The target was a PIN domain-containing protein from Gammaproteobacteria.

Target sequence (residues named without a prefix): MQQLLVSDANIVIDLEAGNLLELFFKLPYQFITPDILFEEELKAQHTHLLKLGLVLYTLNEESMIYAFELKQKNDPTSLNDLFCLSLARQERCSLLTGDRALRKVAGVEAVQTNGTIWILE

Starting antibody Fv (heavy chain H:, light chain L:, each numbered sequentially): VH: EVKLVESGGGLVQPGGSLKLSCAASGIDLDEYVMSWVRQTPEKRLEWVAYITSYTGKTYYPDTVKGRFTISRDNAKNSLYLQMSSLRSEDTAMYYCARVLLSVKSLFVMDVWGAGTTVTVSS VL: DIQMTQSPSSLSASLGGKVTITCKASQDIFNVLAWYQHKPGKGPRLLIQYAGELQPDIPSRFTGSGSGRDYSFSISNLEPEDIAIYYCLQGLRGGTFGGGTQLEIK

Computed backbone of the complex, before any changes:
Amino acid sequence: MQQLLVSDANIVIDLEAGNLLELFFKLPYQFITPDILFEEELKAQHTHLLKLGLVLYTLNEESMIYAFELKQKNDPTSLNDLFCLSLARQERCSLLTGDRALRKVAGVEAVQTNGTIWILE
Amino acid sequence: EVKLVESGGGLVQPGGSLKLSCAASGIDLDEYVMSWVRQTPEKRLEWVAYITSYTGKTYYPDTVKGRFTISRDNAKNSLYLQMSSLRSEDTAMYYCARVLLSVKSLFVMDVWGAGTTVTVSS
Amino acid sequence: DIQMTQSPSSLSASLGGKVTITCKASQDIFNVLAWYQHKPGKGPRLLIQYAGELQPDIPSRFTGSGSGRDYSFSISNLEPEDIAIYYCLQGLRGGTFGGGTQLEIK
């Protein structure tokens, strides 16, 4: 079973700007993201990510509630970023993000995070 | 215009199986989250299956998990619900629906078919 | 699981009048709540999402409000075509519908 990693939108956008998308998707991981994040932030310009290997997951009811509750405590962090954190918790896998605020929230919630540089090493 | 047309309902004995179909026009089903929802004889509405856009991951409530399977055929632009081990409480009108997926709507459905009736009775 | 308690189960009102239907959630649903109209022989029709946002082409005499656990739906200037069953839905994954309200017009 391939190890799952949740990618937020910023990771994907940064990798595309650096021409690293194809290398990223060749790594030995299954990259996942919330379907709602894809619909809101990626579908219009980034549907090719699905052909590269990005897989859409959905949050269950408990995970949705968890994300909304975190939003009330962490107002500057976007709901879509908190959906990514919640998906990582739901699937018991790591969250890829470069956002310091999100990494701090993930640390409080005991969700492991890694940045782009870590995974390309 | 978007249209969803269900078919395949009928009378079946307890323990039996039935496959429902939903033919779509005006949209490509692959691009949308799709759902099956049923209305019981008591007029309660219940979600019974969900399939994600593109990658096609499937989700079910505990009441039907292991007995129902949602799938789609992109070439035929059709959604299916394979039902097995049917029980009397599965008697309902079954609807195919498109899910609006946004931070405000989440699992809210904007386009529905007219339904197909399943009756599970001896 | 989130429970949705919809009240009343039925009601009767006069043409041109106003009715109000309520839904109460067992926990906060963060305004992720929709209202549907359902007539025989048709699929449900989405009227309102996010507790109060009207869908395109839905008359403004349909209104929704609420927050937290407590939500309301009202129809003013009742017309004969408003005879239907009305449902709330909490839209978190999977979703839970209220028990429905049968509206009659006398």

Every structure and outcome below reflects how a computational model saw the interface, and none was measured in a laboratory.

The first variant changed V to Y at position H:33, in CDR-H1, and was predicted to bind more tightly. The valine had made no consistent contact with the target, whereas the tyrosine lay against D35 and hydrogen-bonded to it. The longer side chain probably helped by bringing a hydroxyl within reach of this acidic residue. Elsewhere, H:S102 met E40, H:F107 met M64 and L:R93 met I65, while H:T55 drew back from L56 and L:F30 from I65. This variant became the parent sequence.

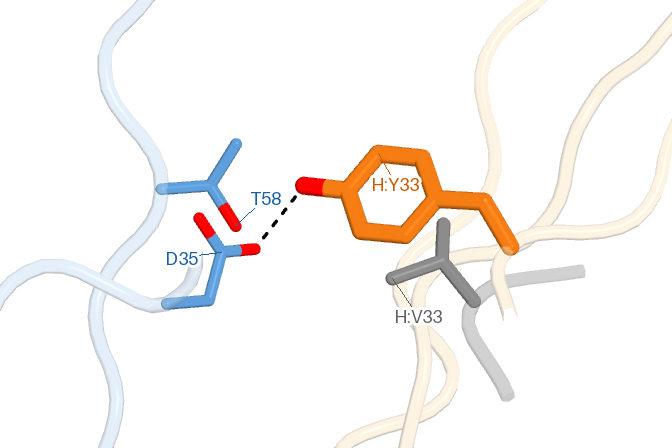
V to Y at position H:33, with the old side chain in gray, the new one in orange, and target residues D35 and T58 in blue. These views use one predicted model apiece and draw its polar contacts as dashes; only those that persist from model to model count as bonds in the text.

Substituting Y to I at position H:54, in CDR-H2, was predicted to impair binding. The tyrosine had rested on a hydrophobic patch formed by F38, L50 and L56; isoleucine touched F38 and K43 instead. H:S53 gained a hydrogen bond to E39, but H:Y33 no longer lay against D35. A short, branched side chain apparently covered the patch less well than the ring, and H:Y54 was kept.

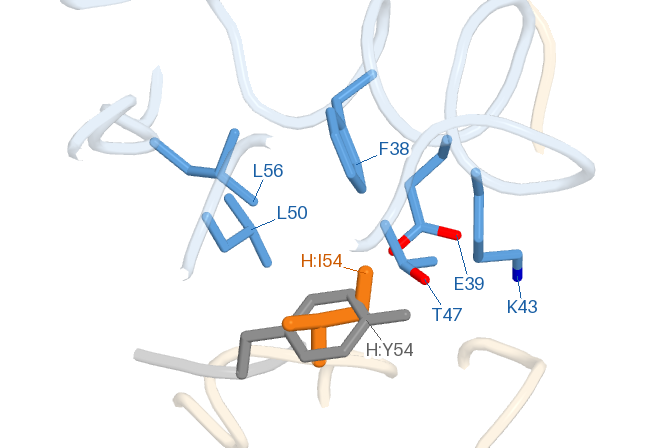
Y to I at position H:54, with target residues including F38, K43, L50 and L56.

With Y to N at position H:54, predicted binding was reduced. Asparagine retained the contact with L56 but lost F38 and L50. A small polar amide was probably a poor match for this nonpolar surface, and the parent sequence was retained.

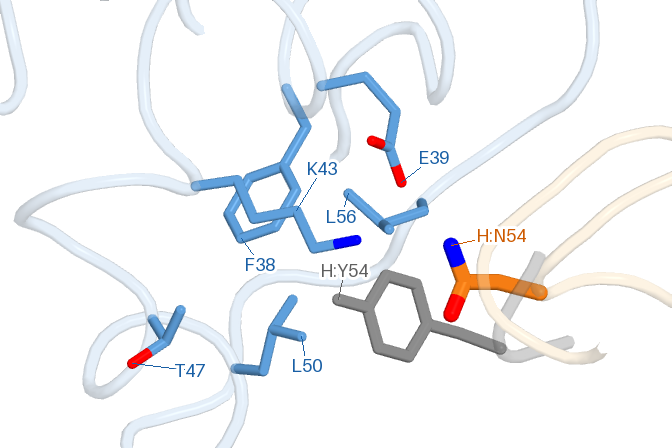
Y to N at position H:54, near target residues F38, L50 and L56.

Changing S to T at position H:102, in CDR-H3, left predicted binding essentially unchanged. Both small hydroxyl-bearing residues sat against E40, and the added methyl group found no new partner. The serine stayed.

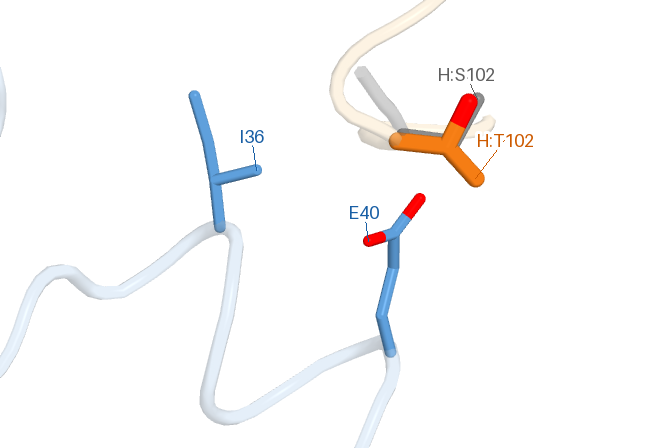
S to T at position H:102, beside target residues I36 and E40.

A variant with F to R at position H:107, in CDR-H3, was predicted to bind more tightly. The phenylalanine had leaned on M64, which the arginine only grazed, and L:F30 gained a contact with E69. These contacts did not clearly explain the gain. A positive charge may have suited the acidic target surface, although the arginine formed no salt bridge with it. The substitution was carried forward.

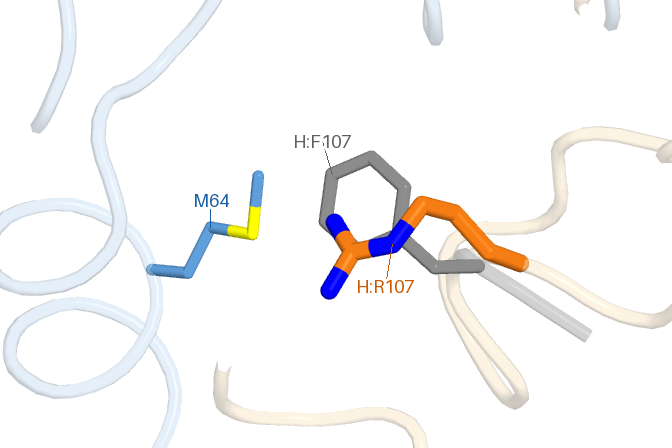
F to R at position H:107, with target residue M64.

The substitution R to K at position L:93, in CDR-L3, made no appreciable difference to predicted binding. Arginine had lain along E61 and I65 and formed salt bridges with E61 and E62; lysine simply rested against E61. Either the salt bridges contributed little, or keeping a positive charge near the glutamates was enough. The parent sequence kept its arginine.

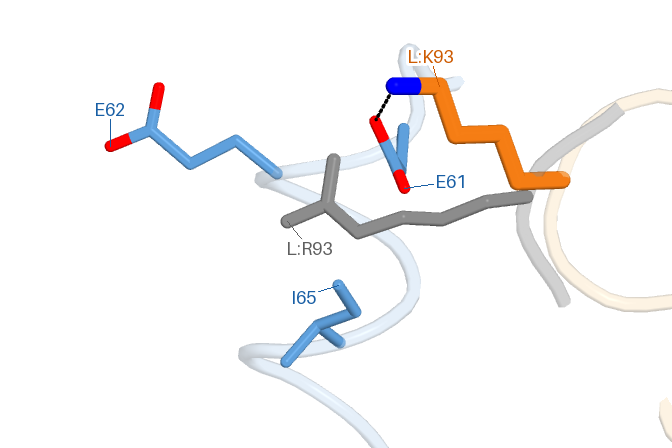
R to K at position L:93, with target residues E61, E62 and I65.

Changing G to T at position L:91, also in CDR-L3, was predicted to improve binding. Neither residue had a persistent contact with the target, so the interface offered no direct explanation. Threonine restricts the backbone more than glycine and may have steadied the loop carrying L:L92 and L:R93. It entered the parent sequence.

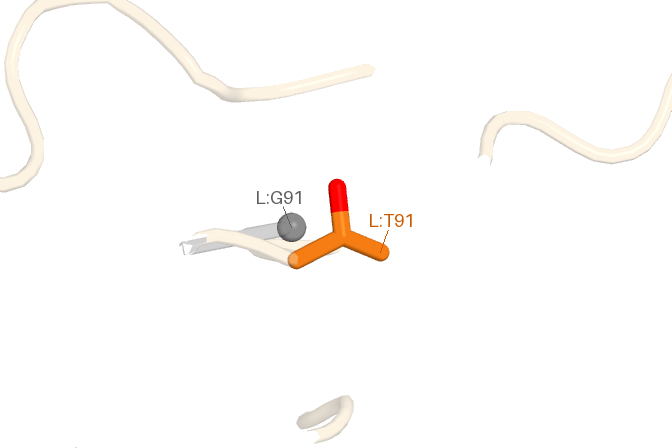
G to T at position L:91, with no target residue near enough to be shown.

The next variant combined L to F at position H:101 with L to Y at position H:106, both in CDR-H3, and was predicted to bind more weakly. H:F101 kept the leucine's contacts with D35 and I36 and added E39. H:Y106 kept M64 but exchanged F68 for I36. Meanwhile H:Y33 lost its hold on D35, including the hydrogen bond, and both it and H:S53 engaged E39. The bulkier rings may have disturbed the fit of their neighbours, though the effect could not be assigned to either one. Both leucines were retained.

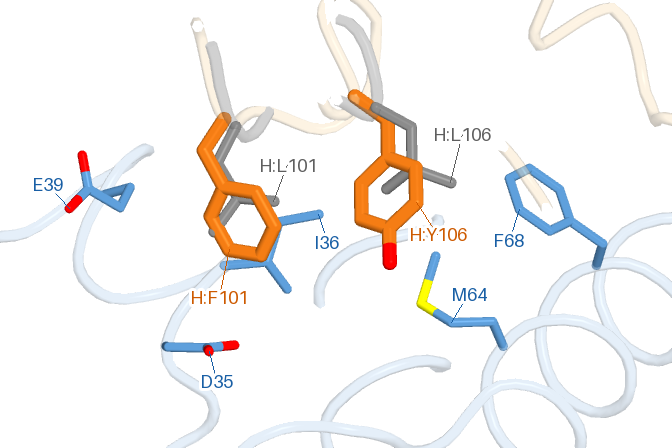
L to F at position H:101 and L to Y at position H:106, with target residues D35, I36, E39, M64 and F68.

With Y to W at position H:54, predicted binding was reduced. Tryptophan preserved the contacts with F38, L50 and L56 and also reached K43, while H:T55 gained a hydrogen bond to T58. The contacts therefore did not account for the decline. The larger indole may have fitted the patch less comfortably despite touching more of the target, and the tyrosine stayed.

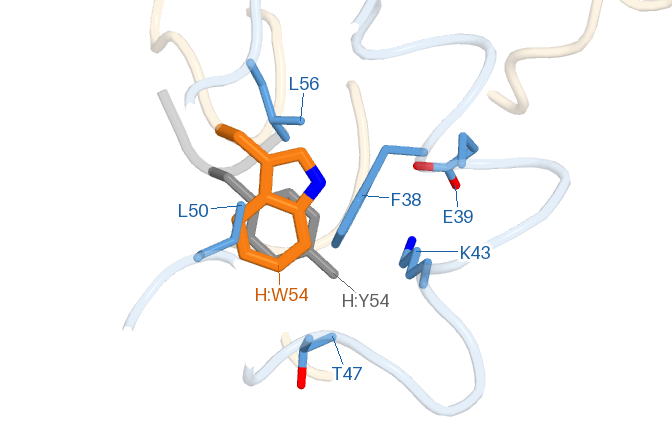
Y to W at position H:54, among target residues F38, K43, L50 and L56.

Pairing T to V at position H:55, in CDR-H2, with S to G at position H:102, in CDR-H3, left predicted binding about the same. Valine, like threonine, only brushed L56. Glycine gave up the serine's close contact with E40, merely skimming it and I36, and H:L106 lost F68. Unless opposing effects cancelled, neither original side chain seemed essential. Neither substitution was adopted.

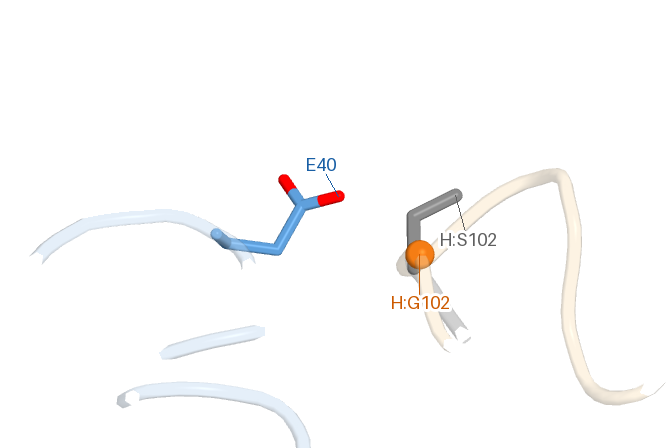
S to G at position H:102, beside target residue E40.

Together, T to Y at position H:52, in CDR-H2, and L to I at position H:101, in CDR-H3, were predicted to impair binding. The threonine had scarcely reached T58, whereas the tyrosine contacted D35, E39 and L56 and hydrogen-bonded to E39. H:I101 kept I36 but traded D35 for E39, and H:Y33 no longer rested against D35. The new tyrosine may have competed with H:Y33 for space, or the isoleucine's branching may have altered the fit; this variant could not separate the two. The parent sequence was unchanged.

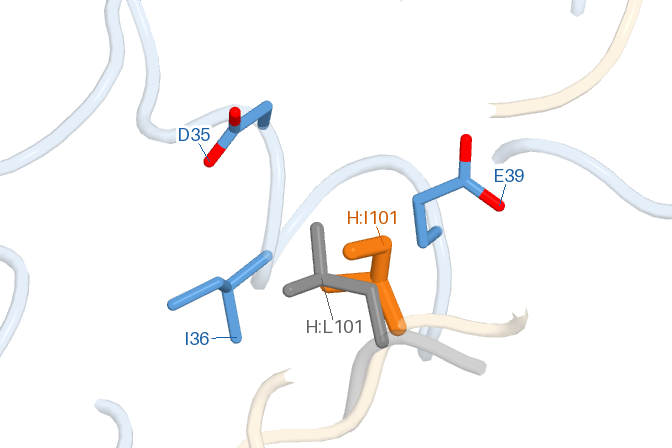
L to I at position H:101, with target residues D35, I36 and E39.

A variant carrying F to I at position L:30, in CDR-L1, was predicted to bind more weakly. The phenylalanine had spread across F68, E69 and Q72 on a target helix, but isoleucine reached only F68. Hydrophobicity alone seemed insufficient without the ring's length and flat face, and the variant was set aside.

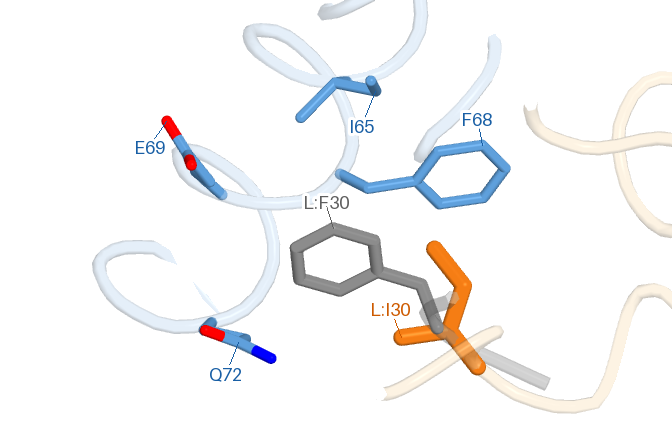
F to I at position L:30, with target residues I65, F68, E69 and Q72.

After Y to R at position H:59, in CDR-H2, predicted binding was effectively unchanged. The tyrosine had made only glancing contact with T58, and the arginine found no steady partner. Added positive charge evidently did not help at every peripheral position. The substitution was not carried forward.

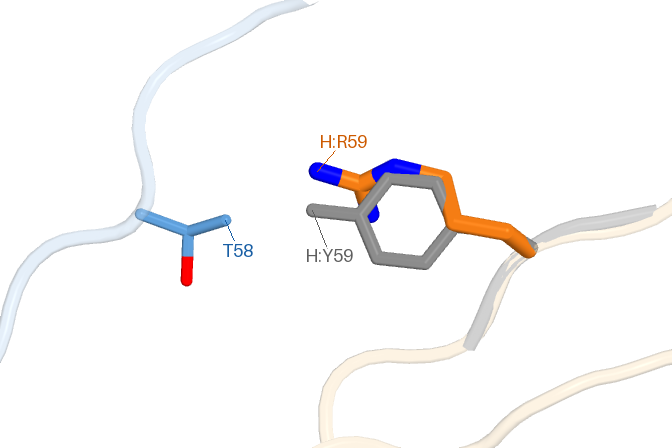
Y to R at position H:59, with target residue T58.

Substituting F to E at position L:30 was predicted to impair binding. Glutamate still touched F68 and made a hydrogen bond to Q72, but the ring's broader contact with E69 and Q72 was gone. As with isoleucine, lost aromatic coverage was a plausible cause, perhaps compounded here by a negative charge near E69. L:F30 was kept.

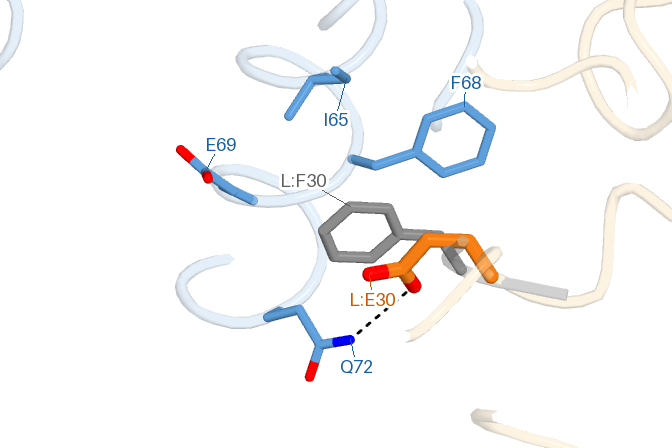
F to E at position L:30, alongside target residues I65, F68, E69 and Q72.

When Y to L at position H:54 was combined with Q to V at position L:27, in CDR-L1, predicted binding was greatly reduced. Leucine lost F38 and L56 and only grazed L50, and H:Y33 ceased to lie against D35. Neither residue at L:27 engaged the target consistently. The vacated hydrophobic patch was the likelier cause, in keeping with the other H:54 variants, but a contribution from L:V27 could not be excluded. Both substitutions were dropped.

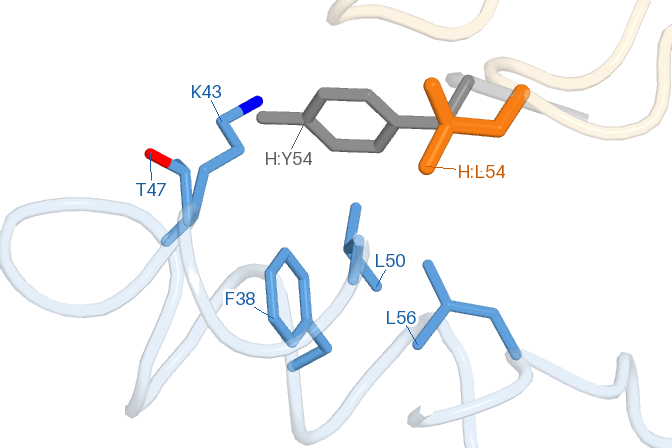
Y to L at position H:54, with target residues including F38, L50 and L56.

A variant with V to R at position H:108, in CDR-H3, and E to T at position L:53, in CDR-L2, was predicted to bind more tightly. Neither position held a steady target contact before or after, leaving the result unexplained by direct interactions. Both substitutions shifted the antibody's net charge in the positive direction, which may have favored the acidic target at a distance, but their individual effects were unknown. Both were adopted.

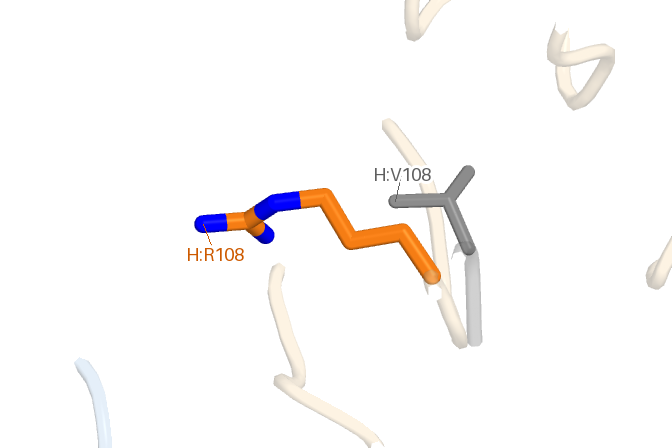
V to R at position H:108, with no target residue close enough to be drawn.

This last variant was the best overall and was predicted to bind much more tightly than the starting antibody. It carried V to Y at position H:33, F to R at position H:107, V to R at position H:108, E to T at position L:53 and G to T at position L:91.

Final sequence: VH: EVKLVESGGGLVQPGGSLKLSCAASGIDLDEYYMSWVRQTPEKRLEWVAYITSYTGKTYYPDTVKGRFTISRDNAKNSLYLQMSSLRSEDTAMYYCARVLLSVKSLRRMDVWGAGTTVTVSS VL: DIQMTQSPSSLSASLGGKVTITCKASQDIFNVLAWYQHKPGKGPRLLIQYAGTLQPDIPSRFTGSGSGRDYSFSISNLEPEDIAIYYCLQTLRGGTFGGGTQLEIK

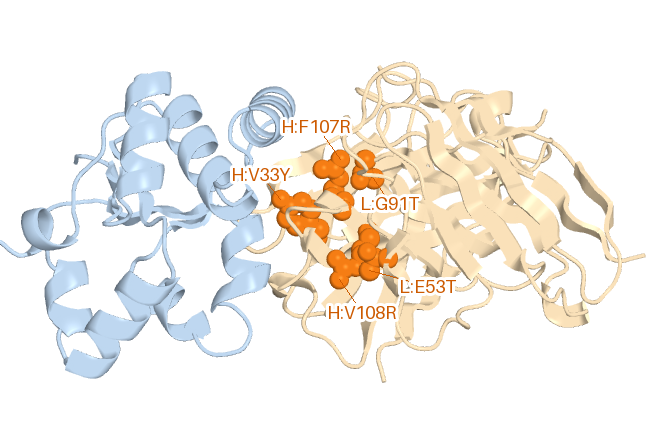
The whole final complex, with the target in pale blue, the antibody in pale orange, and side chains that differ from the start as orange spheres.

Taken together, the predictions favored aromatic residues of a particular size at three sites: tyrosine at H:33 to reach and hydrogen-bond to D35, tyrosine at H:54 to cover F38, L50 and L56, and phenylalanine at L:30 to lie across F68 and Q72. In CDR-H3 they favored keeping the leucine pair, with H:L101 on I36 and E39 and H:L106 on M64, F68 and F83. Small residues were tolerated at H:102, and either arginine or lysine served at L:93 beside E61. The modelled interface also included positions that were never varied: H:V103 against I36, E40, L79, N80 and F83, and L:V32 and L:L92 around F68. Backbone hydrogen bonds linked H:E31 to K43, H:L101 to E39, H:V103 to E40 and L:G94 to E61.

Away from the close contacts, the predictions favored threonine over glycine at L:91 and, tentatively, more positive charge around H:107 and H:108, although arginine brought no benefit at H:59. They disfavored smaller or larger replacements for H:Y54, aliphatic or acidic residues at L:30, and bulky combinations that loosened the contact between H:Y33 and D35, even when these added contacts elsewhere.